# Fitting a minibinder to a plant ubiquitin-like protein

This site asks one binder to handle two kinds of chemistry. Aromatic side chains near the target's C-terminus offer a greasy surface to bury, while neighboring loops present polar groups that need new hydrogen-bond partners if water is displaced. The target is a ubiquitin-like domain-containing protein from flowering plants (Mesangiospermae), possibly just one domain of it, and the binder is a helical protein of 91 residues. All structures here are computer models, and the binding effects are predicted from them rather than measured.

Target sequence: MKVTVVSRSGRELVKGGLELNDSASVADLQEAIYKRTKKFYPSRQRLTLPLPPGSKDRPIVLNYKKSLKDYCDGNSDNITVVFKDLGPQVSYARFFSGSTWVL

Starting binder: SSLERVRQLFLNFLRRKAGDEEKKEYKPEDVTDEVWEQAAASMSDEEFEREMAALEREVNKILAEEESELVKRRIKANFEIFKNIIAELMQ

Modelled complex:
């Protein structure tokens, strides 16, 4: 399946989009974005579905545990997602207090 | 434990790079955003590569002593996260 990743301004974040397995999760997309940009690791990413121009609705935020196909219309093999950079995450300030240091 | 020894290696690295000579050691709560940012600002890309290679040697010594594959995987994962945080802050 092809994933087109755009910024809120409509510009492509990843030139030419991404090709992913049809069973790929949102987490798999986040990792692919990181590998292509070398900058935006998964926790820095907010991925949403596009809204019609002028919409006042809250965008649907993609859940990292769900399949990308869960967000596709019918038989579509293509999806467009809107990317927002959340900036360097405060989670690095908690790195040393996190559960990864406890067995 | 091996995991705690690695945590101390990373804490000591940040203390040294942030220039906090007044403390003998860091606890997790001593590591603020400013500590991370100061440590990242202290290094060129070349110094970062050298420092990470040196730190990796120390981590590998600990890995060589550790028998648990779960603990080894946790140590390796934490080291990758640590390097990635610093690399991101340097950009």
């Amino acid at each position: 399946m092809k994933v087109t990743v755009v910024s809120r301004s409509g510009r492509e974040l990843v030139k030419g989009g991404l090709e992913l397995n049809d069973s790929a999760s949102v987490a798999d997309l986040q990792e692919a974005i990181y590998k292509r940009t070398k900058k935006f690791y998964p926790s820095r990413q907010r991925l949403t579905l596009p809204l019609p121009p002028g919409s006042k609705d809250r965008p649907i935020v993609l859940n990292y545990k769900k399949s990308l196909k869960d967000y596709c219309d019918g038989n579509s093999d293509n999806i467009t997602v809107v990317f927002k950079d959340l900036g360097p995450q405060v989670s690095y300030a908690r790195f040393f207090s996190g559960s990864t240091w406890v067995l | 434990s091996s995991l705690e020894r690695v945590r101390q290696l990373f804490l000591n690295f940040l203390r040294r790079k942030a220039g906090d000579e007044e403390k003998k050691e860091y606890k997790p709560e001593d590591v603020t955003d400013e500590v991370w940012e100061q440590a990242a600002a202290s290094m060129s890309d070349e110094e970062f590569e050298r420092e990470m290679a040196a730190l990796e040697r120390e981590v590998n010594k600990i890995l060589a002593e550790e028998e648990s594959e779960l603990v080894k995987r946790r140590i390796k994962a934490n080291f990758e996260i640590f390097k990635n945080i610093i690399a991101e802050l340097m950009q």

At the outset, binder helices 1, 2 and 4 gather around the target's Y92, F95, F96 and W101. Each step makes a pair of replacements in the working design, the best-ranked binder up to that point, and is judged against it.

## The aromatic patch and its polar border

Step 1 combines F10→L and E88→D. Binder F10, in helix 1, rests against the target's F96 and W101, while E88 in helix 4 has no lasting target contact. The modelled interaction is essentially unchanged, and the starting design stays. Leucine reaches both rings, which suggests that a nonaromatic hydrophobe can serve here. D88 only grazes the target's K84.

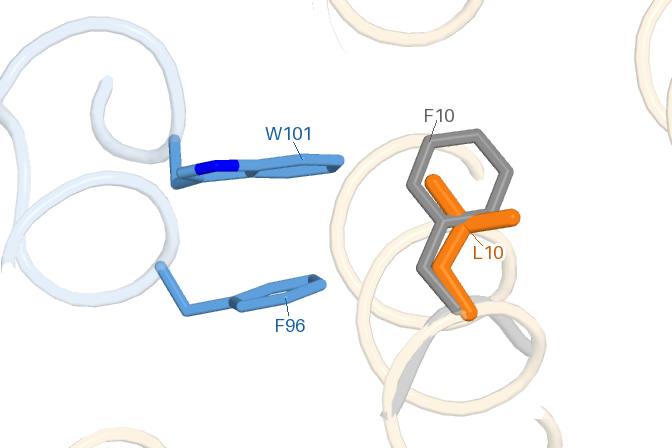
F10→L beside target F96 and W101, with the old binder laid onto the new pose; the old side chain is gray, the new one orange and target residues blue. In every panel, a dashed line is a polar contact in that particular model; a bond that most other predictions lack is treated as absent in the text.

Step 2 makes E37→Q in helix 2 and F82→V in helix 4. The glutamate brushes the target's Y92, and the phenylalanine lies against its F95 and F96. Predicted binding is much stronger, and this becomes the working design. Q37 meets target S43 and hydrogen-bonds to target Q89, while V82 retains only F95. Elsewhere, binder D20 gains a salt bridge to target K65, though I85 loses target F95 and L89 loses its firm contact with Y92. A neutral amide and a smaller hydrophobe may let the binder settle differently, but their contributions cannot be separated.

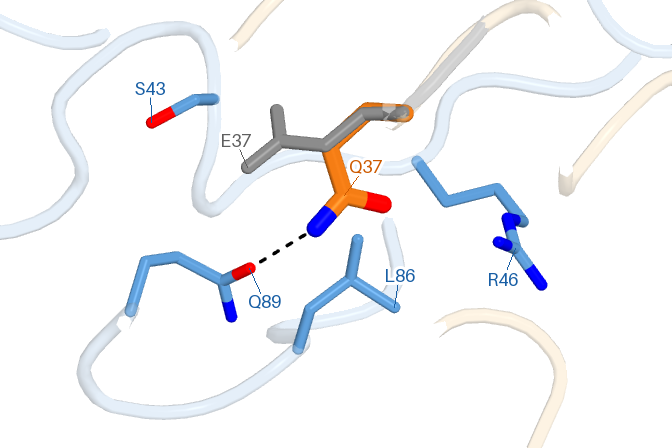
E37→Q with target S43, R46, L86 and Q89, the old binder laid onto the new pose.

## Helix 2 and the target's polar surface

Step 3 brings K17→M, at a helix 1 position without steady target contact, and E34→Q in helix 2. E34 sits against the target's P42 and Y64 and hydrogen-bonds to its S43 backbone. The modelled interface improves, so both replacements are carried forward. Q34 keeps P42 and Y64 but now bonds to target Q30, plausibly because an amide can donate hydrogen bonds as well as accept them. M17 finds no regular partner, although an indirect effect is possible, and binder E47 gains a salt bridge to target R58.

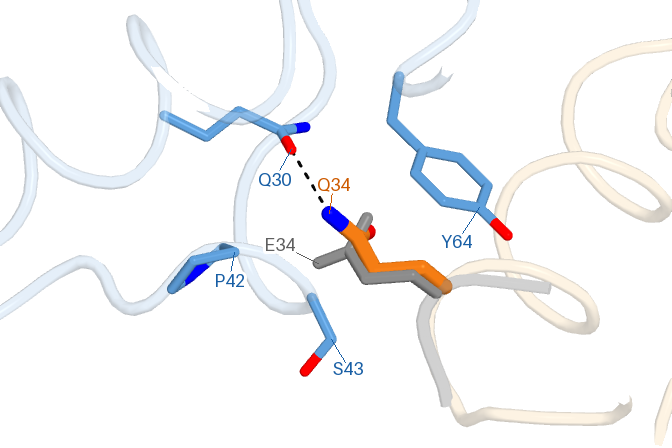
E34→Q among target Q30, P42, S43 and Y64.

Step 4 tries D33→W and S42→Y, both in helix 2. D33 hydrogen-bonds to the target's S91 and to the backbone of its Y92 and A93; binder S42 bonds through its own backbone to target R58. The variant ranks far worse and is dropped. W33 lies against target P42, S43 and Y92 without the aspartate's bonds, and neighboring Q34 loses target Q30 and P42. Y42 keeps the R58 link and adds one to the target's V61 backbone. The likely cost is swapping a compact polar anchor for a bulky ring.

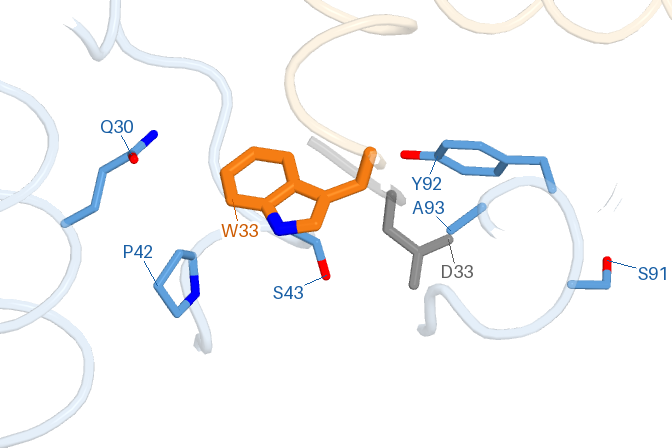
D33→W with target Q30, P42, S43, S91, Y92 and A93.

## Helix 4 alongside target Y92

In step 5, I85→M accompanies E88→D. Both old residues contact the target's Y92, and E88 now hydrogen-bonds to it. Predicted binding holds about level, leaving the working design as it is. M85 extends to target F95, while the shorter D88 keeps the hydrogen bond but gives up the packing. These small gains and losses may offset each other.

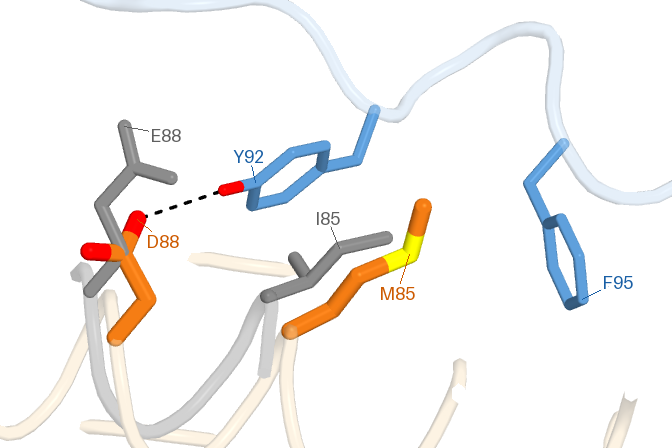
I85→M and E88→D next to target Y92 and F95.

Step 6 pairs L3→E with L89→Y. Binder L3, in helix 1, covers the target's W101 and L103, whereas L89 in helix 4 only skims target Q89 and Y92. The modelled interface deteriorates sharply, and neither replacement is kept. Y89 does lean on Y92, but E3 scarcely reaches W101. Binder V71 also loses target L103, and R74 loses its bond to the target's T100 backbone. A charge at position 3 probably unsettles this hydrophobic end of the site, though the tyrosine may contribute.

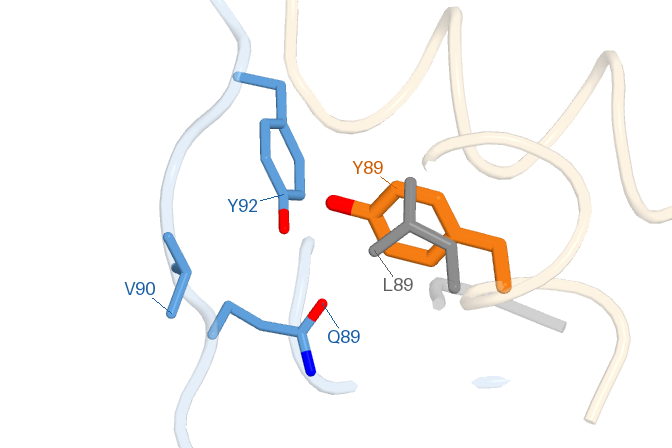
L89→Y near target Q89, V90 and Y92.

## The target's loop from R58 to K65

Step 7 changes two binder loop residues, K23→W and M43→A, which lightly touch the target's K65 and R58 respectively. The ranking hardly moves, and the working design stands. W23 has no steady partner. A43 bonds to R58 through its backbone, while binder E47 loses its salt bridge to that arginine. Neither original side chain seems to matter much to the interface.

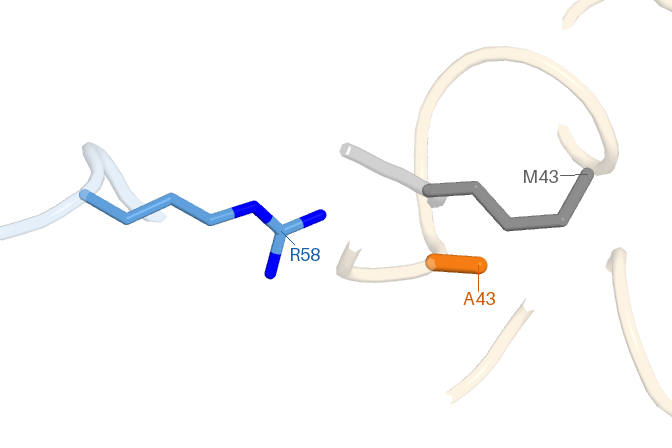
M43→A beside target R58.

Step 8 introduces D20→E and Q38→W. The loop residue D20 forms a salt bridge with target K65, and Q38 in helix 2 lies along target N63 and Y64. The modelled interaction gets much weaker, so the pair is discarded. Yet E20 keeps the bridge and adds a hydrogen bond to Y64, and W38 spreads across target V61 through Y64. Binder E88 does lose its packing against target Y92, but the contacts do not explain so large a drop.

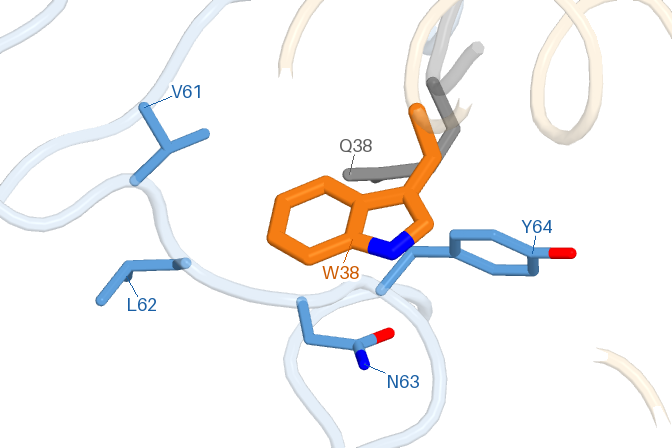
Q38→W along target V61, L62, N63 and Y64.

## Around target Y92, A93 and F96

Step 9 makes L11→N and L89→R. Binder L11, in helix 1, helps cover the target's F96, and L89 sits at the fringe of target Q89 and Y92. This variant ranks far worse and is set aside. The model cannot place it reliably, so no new contacts can be read. A polar asparagine may spoil the nonpolar surroundings of F96, but the arginine could also be responsible.

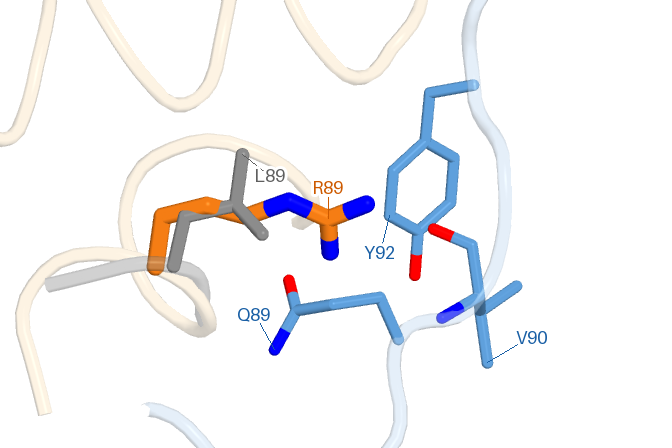
L89→R near target Q89, V90 and Y92, with the variant laid onto the earlier design's pose.

Step 10 combines T32→I and Q34→L. The loop residue T32 grazes target Y64 and A93; Q34 bonds to target Q30 and rests on P42 and Y64. Together the replacements are expected to hurt badly, and they are not adopted. Again the binder's placement is uncertain. Leucine cannot make the amide's hydrogen bond, and two added hydrophobes may be ill suited to this partly polar surface.

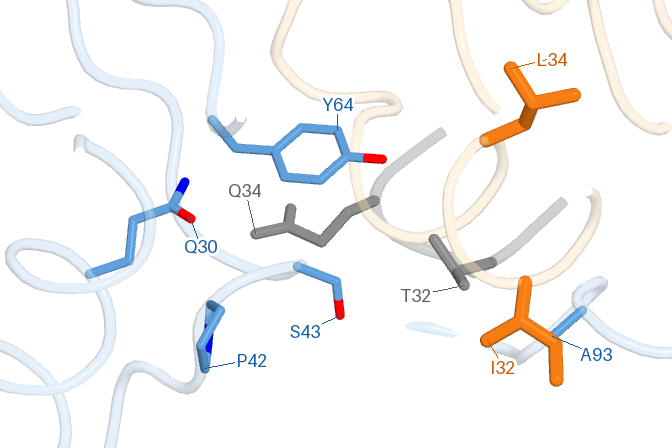
Q34→L and T32→I with target Q30, P42, S43, Y64 and A93, the variant laid onto the earlier design's pose.

## The target's tail and the start of helix 2

Step 11 tests D33→S with R74→W. D33 holds the target's S91 to A93 segment, while R74 in helix 4 hydrogen-bonds to the backbone of target T100 and V102. Predicted binding is far weaker, and the working design is retained. S33 bonds to the target's S43 backbone instead, and binder Q37 leaves target Q89 for Q45 and R46. W74 keeps a bond to T100 and touches L103 but loses V102. Helix 2 appears to slip without its aspartate, although the arginine's removal may add to the cost.

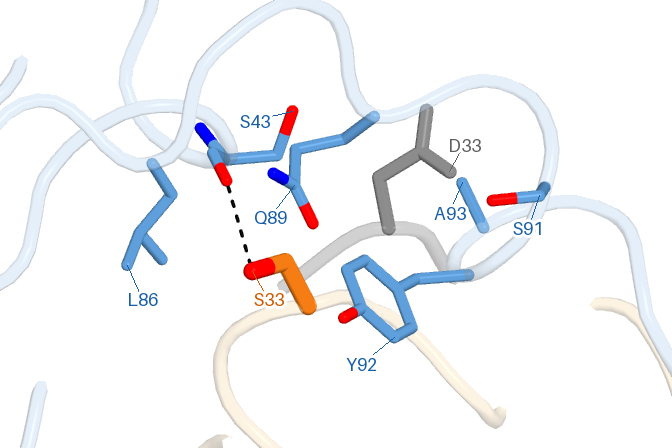
D33→S with target S43, L86, Q89, S91, Y92 and A93.

Step 12 trims two side chains, V6→A and K61→A. Binder V6, in helix 1, contacts the target's W101, and K61 in helix 3 has no regular target partner. The modelled interaction gets stronger, making this the new working design. A6 only brushes W101, and A61 stays clear of the target. No new contact accounts for the gain. Alanine's preference for helices might contribute at either position.

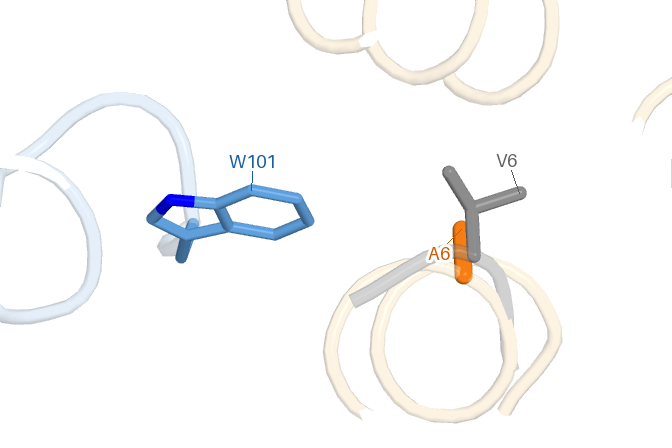
V6→A beside target W101.

## Side chains facing target Q30 and Y92

Step 13 applies Q34→E and E88→T. Q34 hydrogen-bonds to target Q30, and E88 both bonds to and lies against target Y92. The modelled interface deteriorates greatly, so both are rejected. E34 trades Q30 for the target's S43 backbone, and T88 hardly reaches Y92. The result agrees with step 3 in favoring an amide at 34, but the lost tyrosine bond could matter as well.

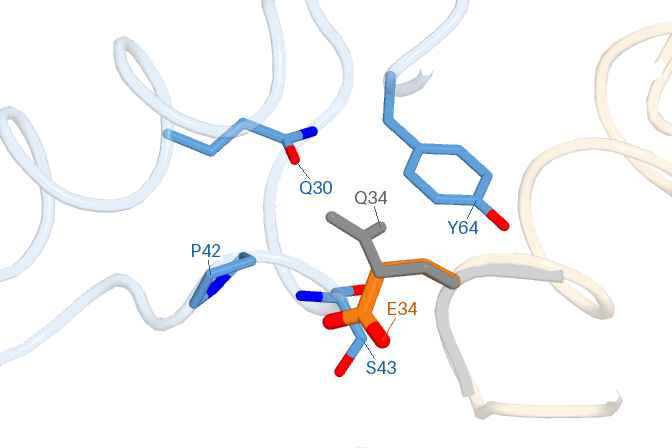
Q34→E among target Q30, P42, S43 and Y64.

Step 14 joins E47→L in helix 3 to I85→F in helix 4. E47 by now only skims target R58, and I85 sits against target Y92. The variant ranks worse and is not kept. L47 has no lasting target contact. F85 reaches both Y92 and F95, but binder E88 loses its packing on the tyrosine. Methionine reached the same rings without a net penalty, so the rigid phenyl group may crowd its neighbors, or the missing charge near R58 may count.

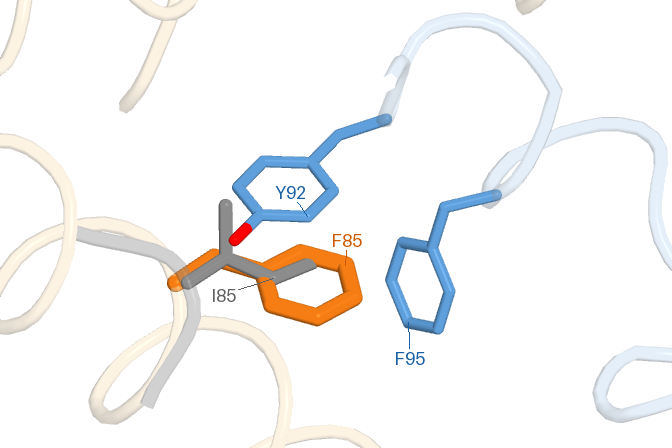
I85→F against target Y92 and F95.

## Contacts from target Y92 to L103

Step 15 couples L3→M with D33→S. L3 spans the target's W101 and L103, and D33 bonds to its S91, Y92 and A93. Predicted binding falls steeply, and the working design is unchanged. M3 retains only W101. S33 again turns to the target's S43 backbone, binder Q37 again loses target Q89, and E88 loses its bond to Y92. The same shift beside a different second replacement points toward the loss of D33 as a shared cause.

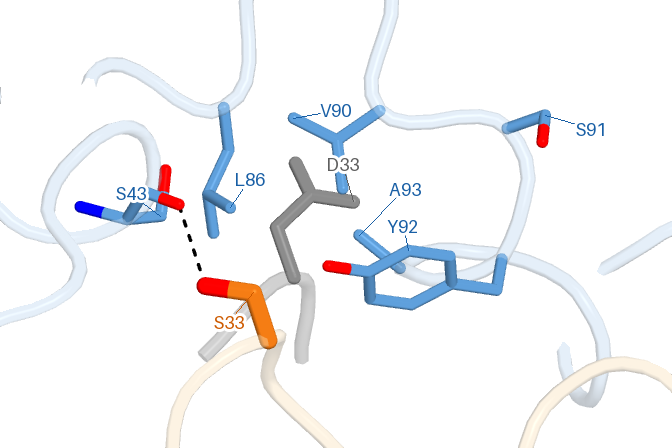
D33→S with target S43, L86, V90, S91, Y92 and A93.

Step 16 makes G19→T and W36→L. The loop glycine lightly touches target N63. W36, in helix 2, nestles against target Y92, F95 and F96 and hydrogen-bonds to the Y92 backbone. The pair ranks far worse and is abandoned. No dependable binding arrangement emerges. Leucine lacks both the indole's broad face and its NH donor, a plausible cause, though threonine may also strain a loop shaped around glycine.

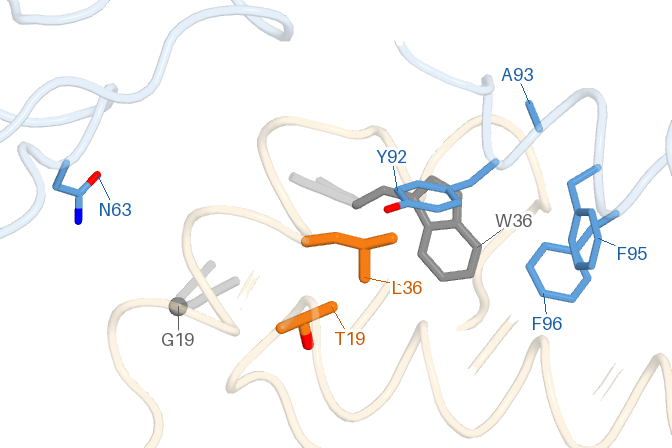
W36→L and G19→T with target N63, Y92, A93, F95 and F96, the variant laid onto the earlier design's pose.

## What this target asks of a binder

The best design overall comes from step 12 and carries V6→A, K17→M, E34→Q, E37→Q, K61→A and F82→V. It ranks far better than the start, and its interface is modelled with confidence.

Final binder: SSLERARQLFLNFLRRMAGDEEKKEYKPEDVTDQVWQQAAASMSDEEFEREMAALEREVNAILAEEESELVKRRIKANFEIVKNIIAELMQ

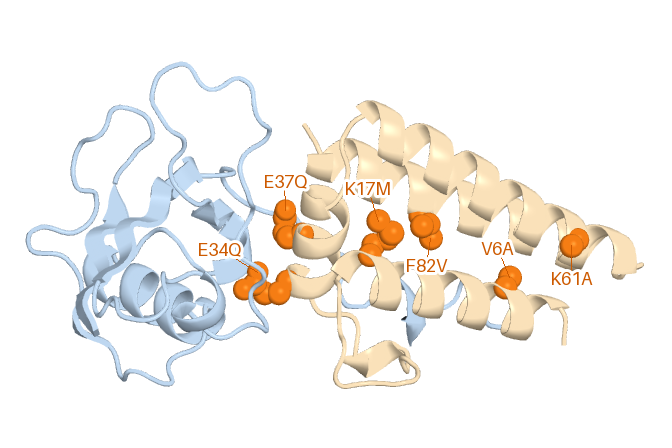
The whole final complex, with the target pale blue, the binder pale orange and side chains that differ from the start as orange spheres.

The predictions favor a hydrophobic cover for the target's Y92, F95, F96, W101 and L103, supplied by binder L3, F10, L11, L14, P28, V31, W36, V71, I81, V82 and I85. Tryptophan at 36 offers both surface and a hydrogen bond. Position 10 appears to accept leucine and 85 methionine, while the favored design has small side chains at 6 and 82.

Around that core, the models favor well-matched polar groups. Binder D33 anchors target S91 to A93, and glutamines at 34 and 37 bond to target Q30 and Q89. Binder R7, R74 and N78 engage the backbone of the target's tail, D20 pairs with target K65, and an acid at 88 bonds to target Y92.

The predictions argue against losing D33 or W36, putting polar residues at 3 or 11, giving up the amide at 34, and adding bulk at 38 or 89. Because every replacement came paired with another, these preferences remain inferences, best supported at 33 and 34. Extra contacts alone do not ensure stronger predicted binding, and the models favor preserving the polar anchors around a snugly covered aromatic patch.